An antibody Fv against a bacterial DUF1330 protein

The starting design is an antibody Fv that sits against a helical stretch of a bacterial DUF1330 domain-containing protein and reaches onto nearby strands and a loop. All structures and outcomes here are model predictions, and none comes from an experiment.

Target sequence: MSAFVIFDVDIHNPERYQDFIREVKPAIESAGARYLARGGPHKVHEGDWSPRRIVLIEFPSVQAWESFYNGPVYQGLKAVRDECSSARLVCVDGLAQ

Starting design: VH: QITLKESGPTLVKPTQTLTLTCTFSGFLFTNSVIQLSWIRQPPGKALEWLASILADDLKFFNPSLKSRLTVTKDTSKNQVVLTMTNMDPVDTATYYCARTEDDEEKDEVTGIWGQGTLVTVSS VL: DIQMTQSPSSLSTSVGDRVTITCRASQDISSALAWYQQKPGKAPKLLIYAASNLYSGVASRFSGSGSGTDFTFTISSLQPEDVATYFCQQAFRSPQTFGQGTKLEIK

This is the structural model for those sequences.
Amino acid sequence: MSAFVIFDVDIHNPERYQDFIREVKPAIESAGARYLARGGPHKVHEGDWSPRRIVLIEFPSVQAWESFYNGPVYQGLKAVRDECSSARLVCVDGLAQ
Amino acid sequence: QITLKESGPTLVKPTQTLTLTCTFSGFLFTNSVIQLSWIRQPPGKALEWLASILADDLKFFNPSLKSRLTVTKDTSKNQVVLTMTNMDPVDTATYYCARTEDDEEKDEVTGIWGQGTLVTVSS
Amino acid sequence: DIQMTQSPSSLSTSVGDRVTITCRASQDISSALAWYQQKPGKAPKLLIYAASNLYSGVASRFSGSGSGTDFTFTISSLQPEDVATYFCQQAFRSPQTFGQGTKLEIK
Repeated sequence: MSAFVIFDVDIHNPERYQDFIREVKPAIESAGARYLARGGPHKVHEGDWSPRRIVLIEFPSVQAWESFYNGPVYQGLKAVRDECSSARLVCVDGLAQ
Repeated sequence: QITLKESGPTLVKPTQTLTLTCTFSGFLFTNSVIQLSWIRQPPGKALEWLASILADDLKFFNPSLKSRLTVTKDTSKNQVVLTMTNMDPVDTATYYCARTEDDEEKDEVTGIWGQGTLVTVSS
Repeated sequence: DIQMTQSPSSLSTSVGDRVTITCRASQDISSALAWYQQKPGKAPKLLIYAASNLYSGVASRFSGSGSGTDFTFTISSLQPEDVATYFCQQAFRSPQTFGQGTKLEIK
């Protein structure tokens, strides 16, 4: 059962963030995940919120996501991301297929 | 067929502002796995990356030139525009528009380049 | 900035010979290196990406290898149409940077 991770990222230092997105992509893919949306244009239709950069990622399972998230590779990359951006993220368990 | 074409003045006087337009076709600029970049090459010298822009308007600039550069896009016209202020004879170069793609099957790949436009900065 | 140093700066050799060009990065860039061919008055043409992957439509006599800081570009059997300048480019860290080029000629 797939899991879906939703990122909303506010970028403060774009050039440092570019380094992060180059490094994180192979880590995400090695974890068996795939990008569904990676900062495409978006439009708010309802609600009083203002997302910045939206990233959607599909993982094979919530467990796969949690292993990746808590692992040393991602935690090192998160430290880089935290230096140049502020993020909100959530993992959602997908419907059974 | 994916194409990129640079347009703008070929002769600019010192201190003037250069505006170059890259017109693209054959793809939609709606996915941030695609990056459009401006890269220049002074005669006989190495290429130098100037700026890049993504579909969500995220922009990156060469730090050595960042204060002089602006990059914008107009998706309704399939255009990306570079503006470079305070031109100097050392800025004489061929200016290229290039397309980088970074999808599941490929690492970052800059496989599509415009023909380039030579900009001469001279009194 | 990451400096990219190519060797040799120029090379003259015969049709059919094996050509080897090297590129050294001033710091570890993993495999984030591309090789380009550029003929006079033309835009660069991508040959190799990610150090060793042949770009679509590129002849199989071209190849690349290496990781970290030392990279090699090879033409297995030089053809007359391969007369050009060849250069490497890193995209591991912003700003992306290019080698100064190796001018290849046929004697």

Numbering runs sequentially along each chain rather than by an antibody scheme. Binder residues are marked VH or VL, and unmarked residues belong to the target. CDR-H1 meets R38 and G39, while CDR-H2 lies across I11, P14, Y17 and Q18 and pairs with R53. CDR-H3 forms salt bridges with R22, K25 and R38, and CDR-L3 runs along Q18, D19, R22 and E23. Each mutant is compared with its parent, the best design so far.

What does VH K106L do, replacing a CDR-H3 lysine that grazes K25? It ranks lower than the parent. The model cannot place it reliably, and so faint an original contact does not explain the loss.

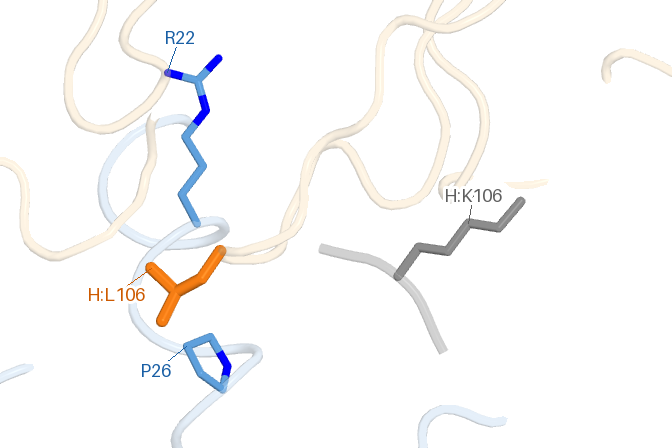
VH K106L is laid onto the parent's pose near R22 and P26, with the old side chain gray, the new one orange and target residues blue. Only one of the repeated predictions is pictured each time, with dashes for its possible hydrogen bonds; the text counts only contacts that most of the models share.

How about VL A91Y, at a CDR-L3 alanine whose backbone hydrogen-bonds to R22? Predicted affinity falls. The pose is uncertain, but a broad, rigid ring may fit poorly this close to the arginine.

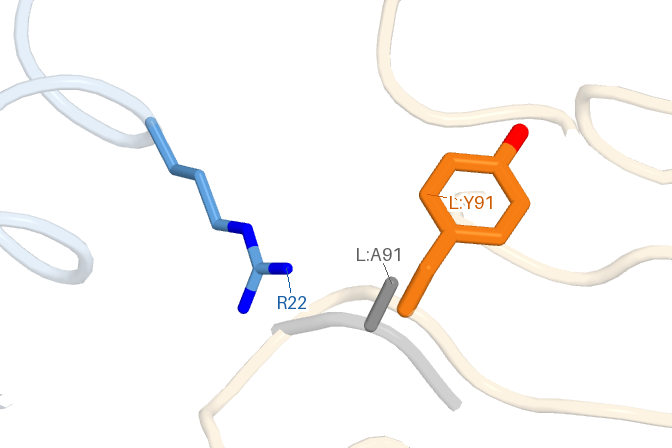
VL A91Y is shown beside target R22.

What happens when VH F60K, VL A91T and VL S94Q come together? The phenylalanine rests on P14 and Q18, the alanine's backbone bonds to R22, and the serine hydrogen-bonds to Q18 and, through its backbone, D19. This mutant ranks far lower. No dependable pose emerges, and the blame cannot be divided among the mutations.

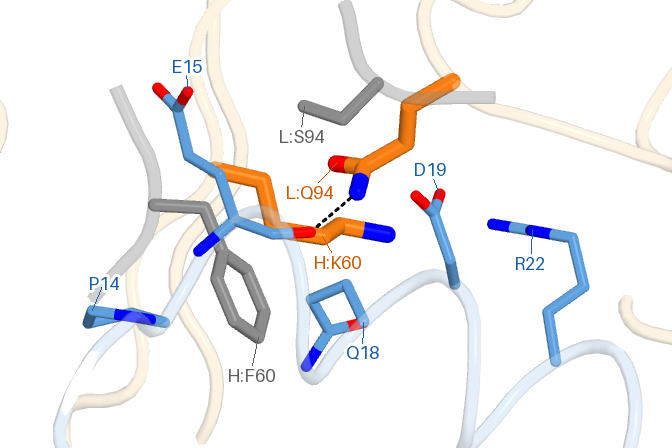
VL S94Q and VH F60K appear with target P14, E15, Q18, D19 and R22.

And VH F60L alone, exchanging the ring on P14 and Q18 for another hydrophobic group? By the model, it is less likely to bind. Its placement is unresolved, though a flat ring plausibly covers the proline and glutamine better than a branched side chain does.

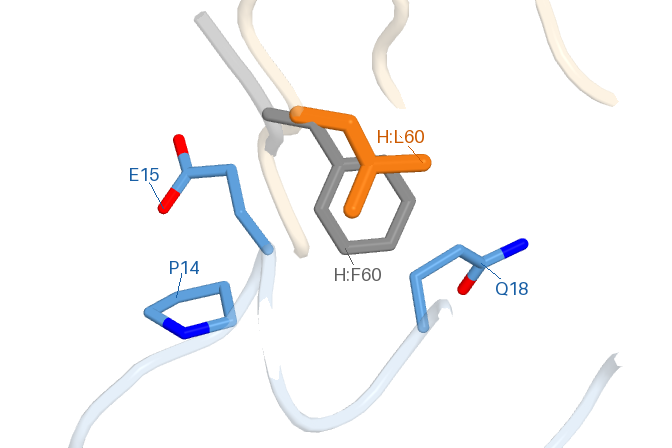
VH F60L is shown with target P14, E15 and Q18.

What comes of VH F60H, VH D103Y and VH E104W? Besides the same phenylalanine, these replace an aspartate whose backbone bonds to K25 and a glutamate that skims K25, E29, R34 and Y35. The set is predicted to diminish binding. There is no trustworthy pose, but a more polar ring over P14 or less negative charge near K25 could contribute.

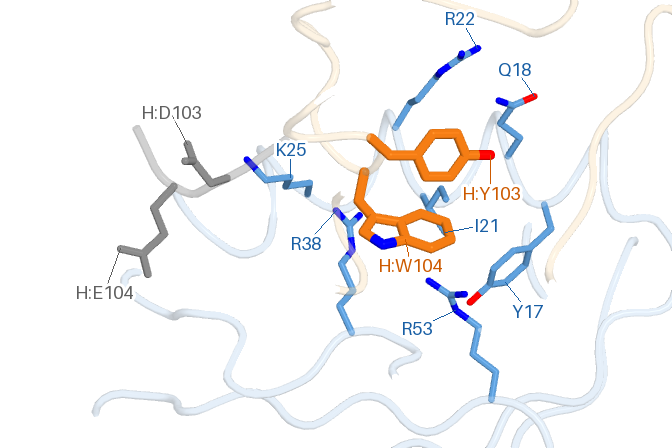
VH E104W and VH D103Y are laid onto the parent's pose, with target residues including R22, K25 and R38.

What if only that aspartate, with its backbone bond to K25, changes, as in VH D103H? The ranking stays about level, and the parent is kept. The histidine makes no lasting contact, suggesting that neither the aspartate nor its bond contributes much.

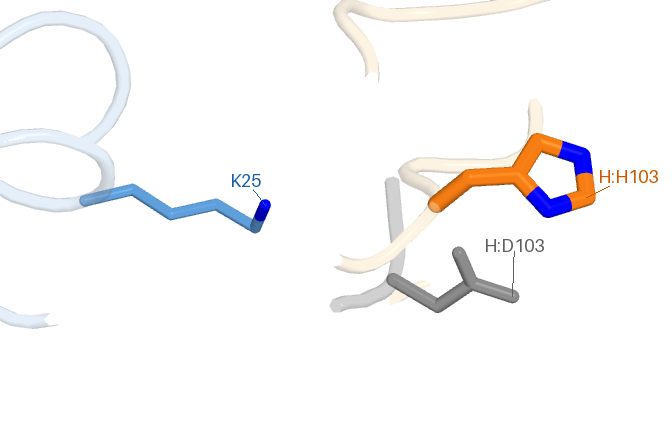
VH D103H is shown near target K25.

How do VH S32F, VH F60L and VH E108Y fare? The serine lies against G39 and bonds to the backbone of R38 and G39, the phenylalanine covers P14 and Q18, and the glutamate pairs with R22. Predicted affinity falls, and the model settles on no clear pose. VH F60L is unfavorable alone, so any added cost from crowding G39 or removing the salt bridge is unknown.

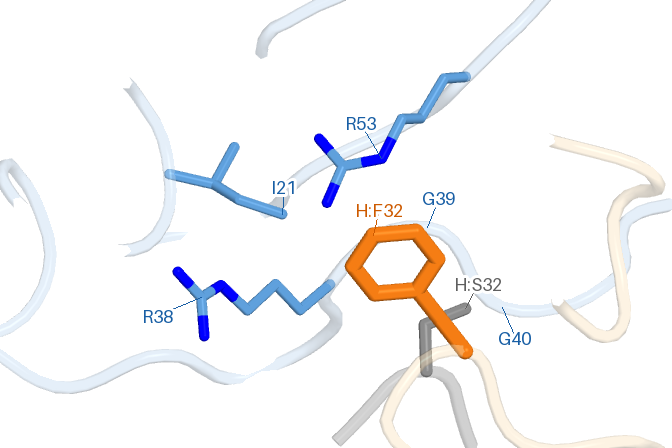
VH S32F appears with target I21, R38, G39, G40 and R53.

What about VL S94A, at the serine that bonds to Q18 and D19? The mutant ranks lower. Its contacts cannot be read with confidence, but alanine keeps the backbone and lacks the hydroxyl, which points to a lost bond with Q18.

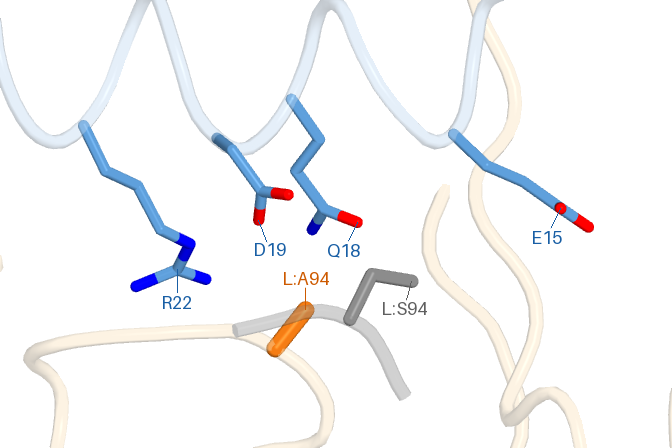
VL S94A is shown with target E15, Q18, D19 and R22.

Where do VH T30Y, VH L58W and VH E104D lead? The threonine brushes G40 and P41, the leucine nestles against I11 and Y17, and the glutamate lightly meets K25, E29, R34 and Y35. The model finds this mutant less likely to bind and cannot position it firmly. Tryptophan may be too large for the leucine's place, though its effect is not isolated.

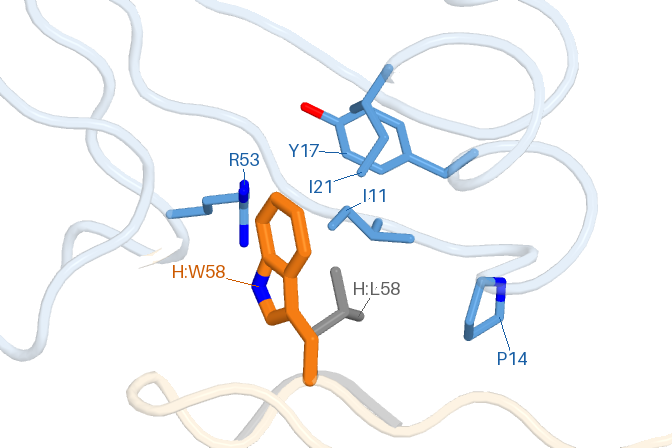
VH L58W is laid onto the parent's pose among target I11, P14, Y17, I21 and R53.

What does VL F92R do, at a phenylalanine in glancing contact with D19, R22 and E23? Predicted affinity rises, and this mutant becomes the parent. The arginine touches the same residues just as lightly, so contacts do not explain the gain. Longer-range attraction to the acidic D19 and E23 may help.

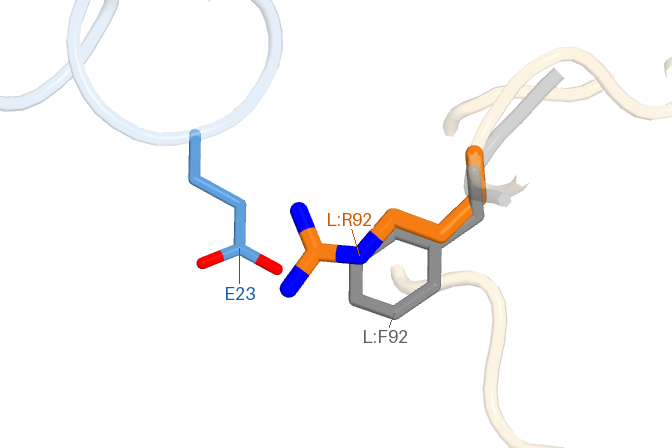
VL F92R is shown beside target E23.

How about VH E105R, reversing the charge of a glutamate with no stable target contact? Predicted affinity is essentially unchanged, so the parent stays. The arginine only skims K25 and E29, probably too loosely to matter.

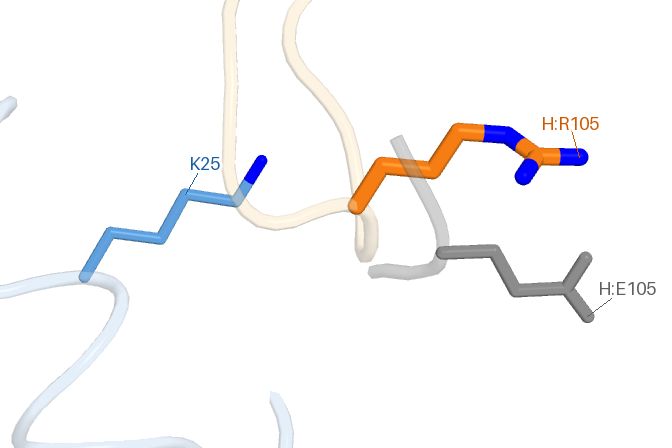
VH E105R is shown near target K25.

What follows from VL Q96D, at a glutamine that just reaches R22? The mutant ranks far higher and becomes the parent. The aspartate forms a salt bridge with R22, likely the main gain, since this arginine can now meet an acid from each chain. Elsewhere, VL R92 gains a salt bridge with E23 and VL S94 settles against E15, while VH L58 loses contact with P14.

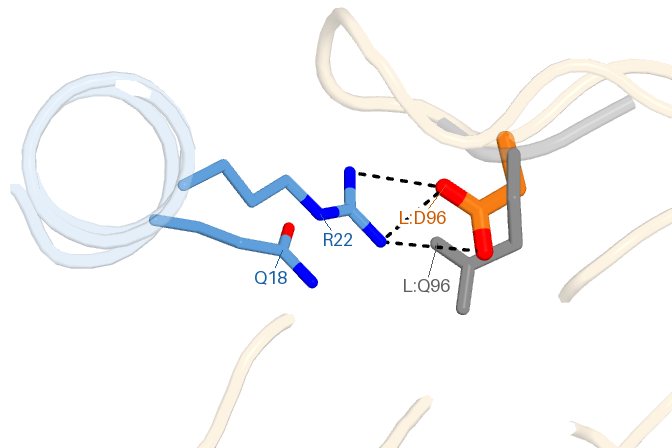
VL Q96D appears with target Q18 and R22.

What is the effect of VH A55G, VH K59T and VL R92Y? The alanine rests on P41, the lysine grazes P14 and E15, and the arginine lies against E23 in a salt bridge. Predicted affinity falls sharply, with no reliable pose. Losing the E23 pairing is a plausible cause, although glycine could also loosen CDR-H2.

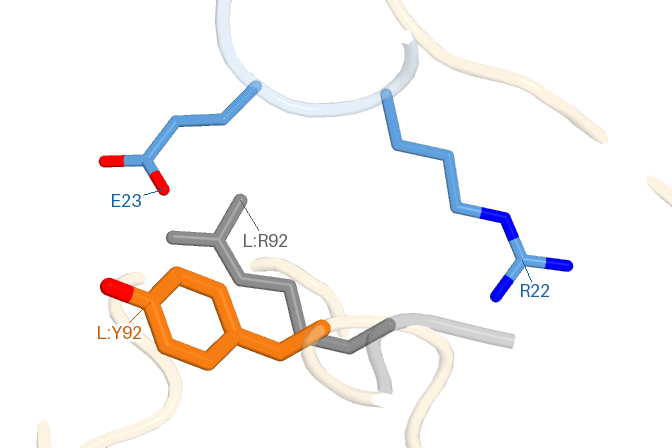
VL R92Y is shown with target R22 and E23.

What about VH F61N, VH D103N and VL A91K, at residues whose backbones bond to E15, K25 and R22, respectively? Together they are predicted to boost binding, and all pass into the new parent. Each backbone bond survives, and VH D107 gains a salt bridge with K25. That bridge may help, but no single mutation can take the credit.

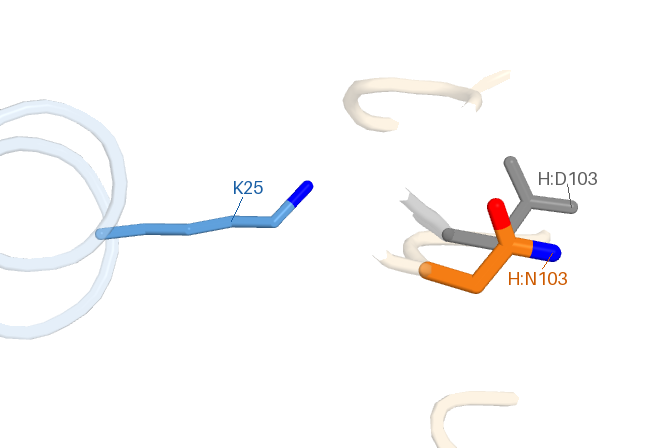
VH D103N is shown beside target K25.

How do VH V33D, VH E105R and VH D107I play out? The valine and glutamate have no persistent target contact, while the aspartate pairs with K25 but lies near the like-charged E29. The mutant ranks higher and is carried forward. VH D33 forms a salt bridge with R38, VH R105 brushes P26 and E29, and VH I107 has no steady partner. VH K106 now lies against K25, P26 and E29, while contacts from VH A55 to P41, VH L58 to R53 and VH N103 to K25 disappear. Since VH E105R alone is neutral in an earlier parent, the new bridge and reduced repulsion at E29 are likelier causes, though neither is isolated.

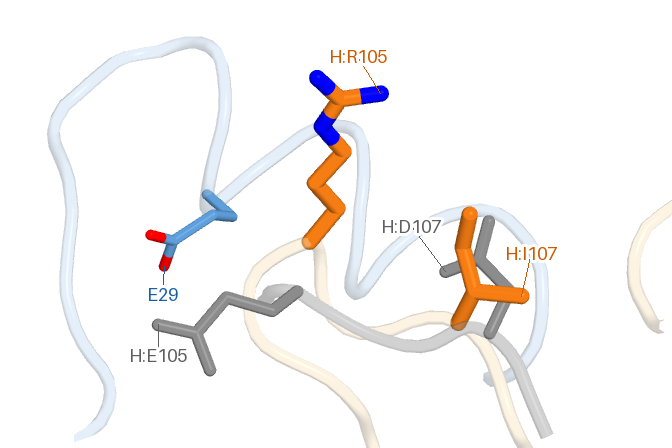
VH D107I and VH E105R appear near target E29, with the old binder laid onto the new pose.

This mutant is the best design overall, ranking far higher than the start with a confidently predicted interface. It carries V33D, F61N, D103N, E105R and D107I in VH, and A91K, F92R and Q96D in VL.

Final design: VH: QITLKESGPTLVKPTQTLTLTCTFSGFLFTNSDIQLSWIRQPPGKALEWLASILADDLKFNNPSLKSRLTVTKDTSKNQVVLTMTNMDPVDTATYYCARTEDNERKIEVTGIWGQGTLVTVSS VL: DIQMTQSPSSLSTSVGDRVTITCRASQDISSALAWYQQKPGKAPKLLIYAASNLYSGVASRFSGSGSGTDFTFTISSLQPEDVATYFCQQKRRSPDTFGQGTKLEIK

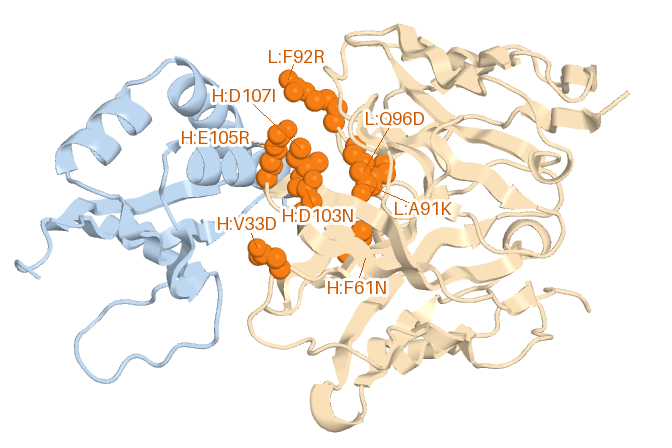
The final complex shows the target in pale blue, the binder in pale orange and side chains that differ from the start as orange spheres.

What, then, does this target want from a binder? The predictions favor well-placed complementary charges. Acids suit its basic residues: VL D96 at R22 has the clearest support, joined by VH E108 at R22 and K25, VH D102 at K25, VH D33 at R38 and VH D56 at R53. Basic side chains suit its acids, with VL R92 at E23, VL R93 at D19 and VH K66 at E15. The model also favors phenylalanine at VH 60 over P14 and Q18, a serine hydroxyl at VL 94 for Q18 and, less certainly, leucine at VH 58 against I11 and Y17.

Backbone contacts at VH 61 and VL 91 leave some freedom of side chain. Still, the predictions argue against tyrosine at VL 91, leucine at VH 60 or VH 106, and alanine at VL 94. Every mutant that introduces a tyrosine or tryptophan ranks lower, though most carry other mutations too, so matching charges looks more promising here than adding aromatic bulk.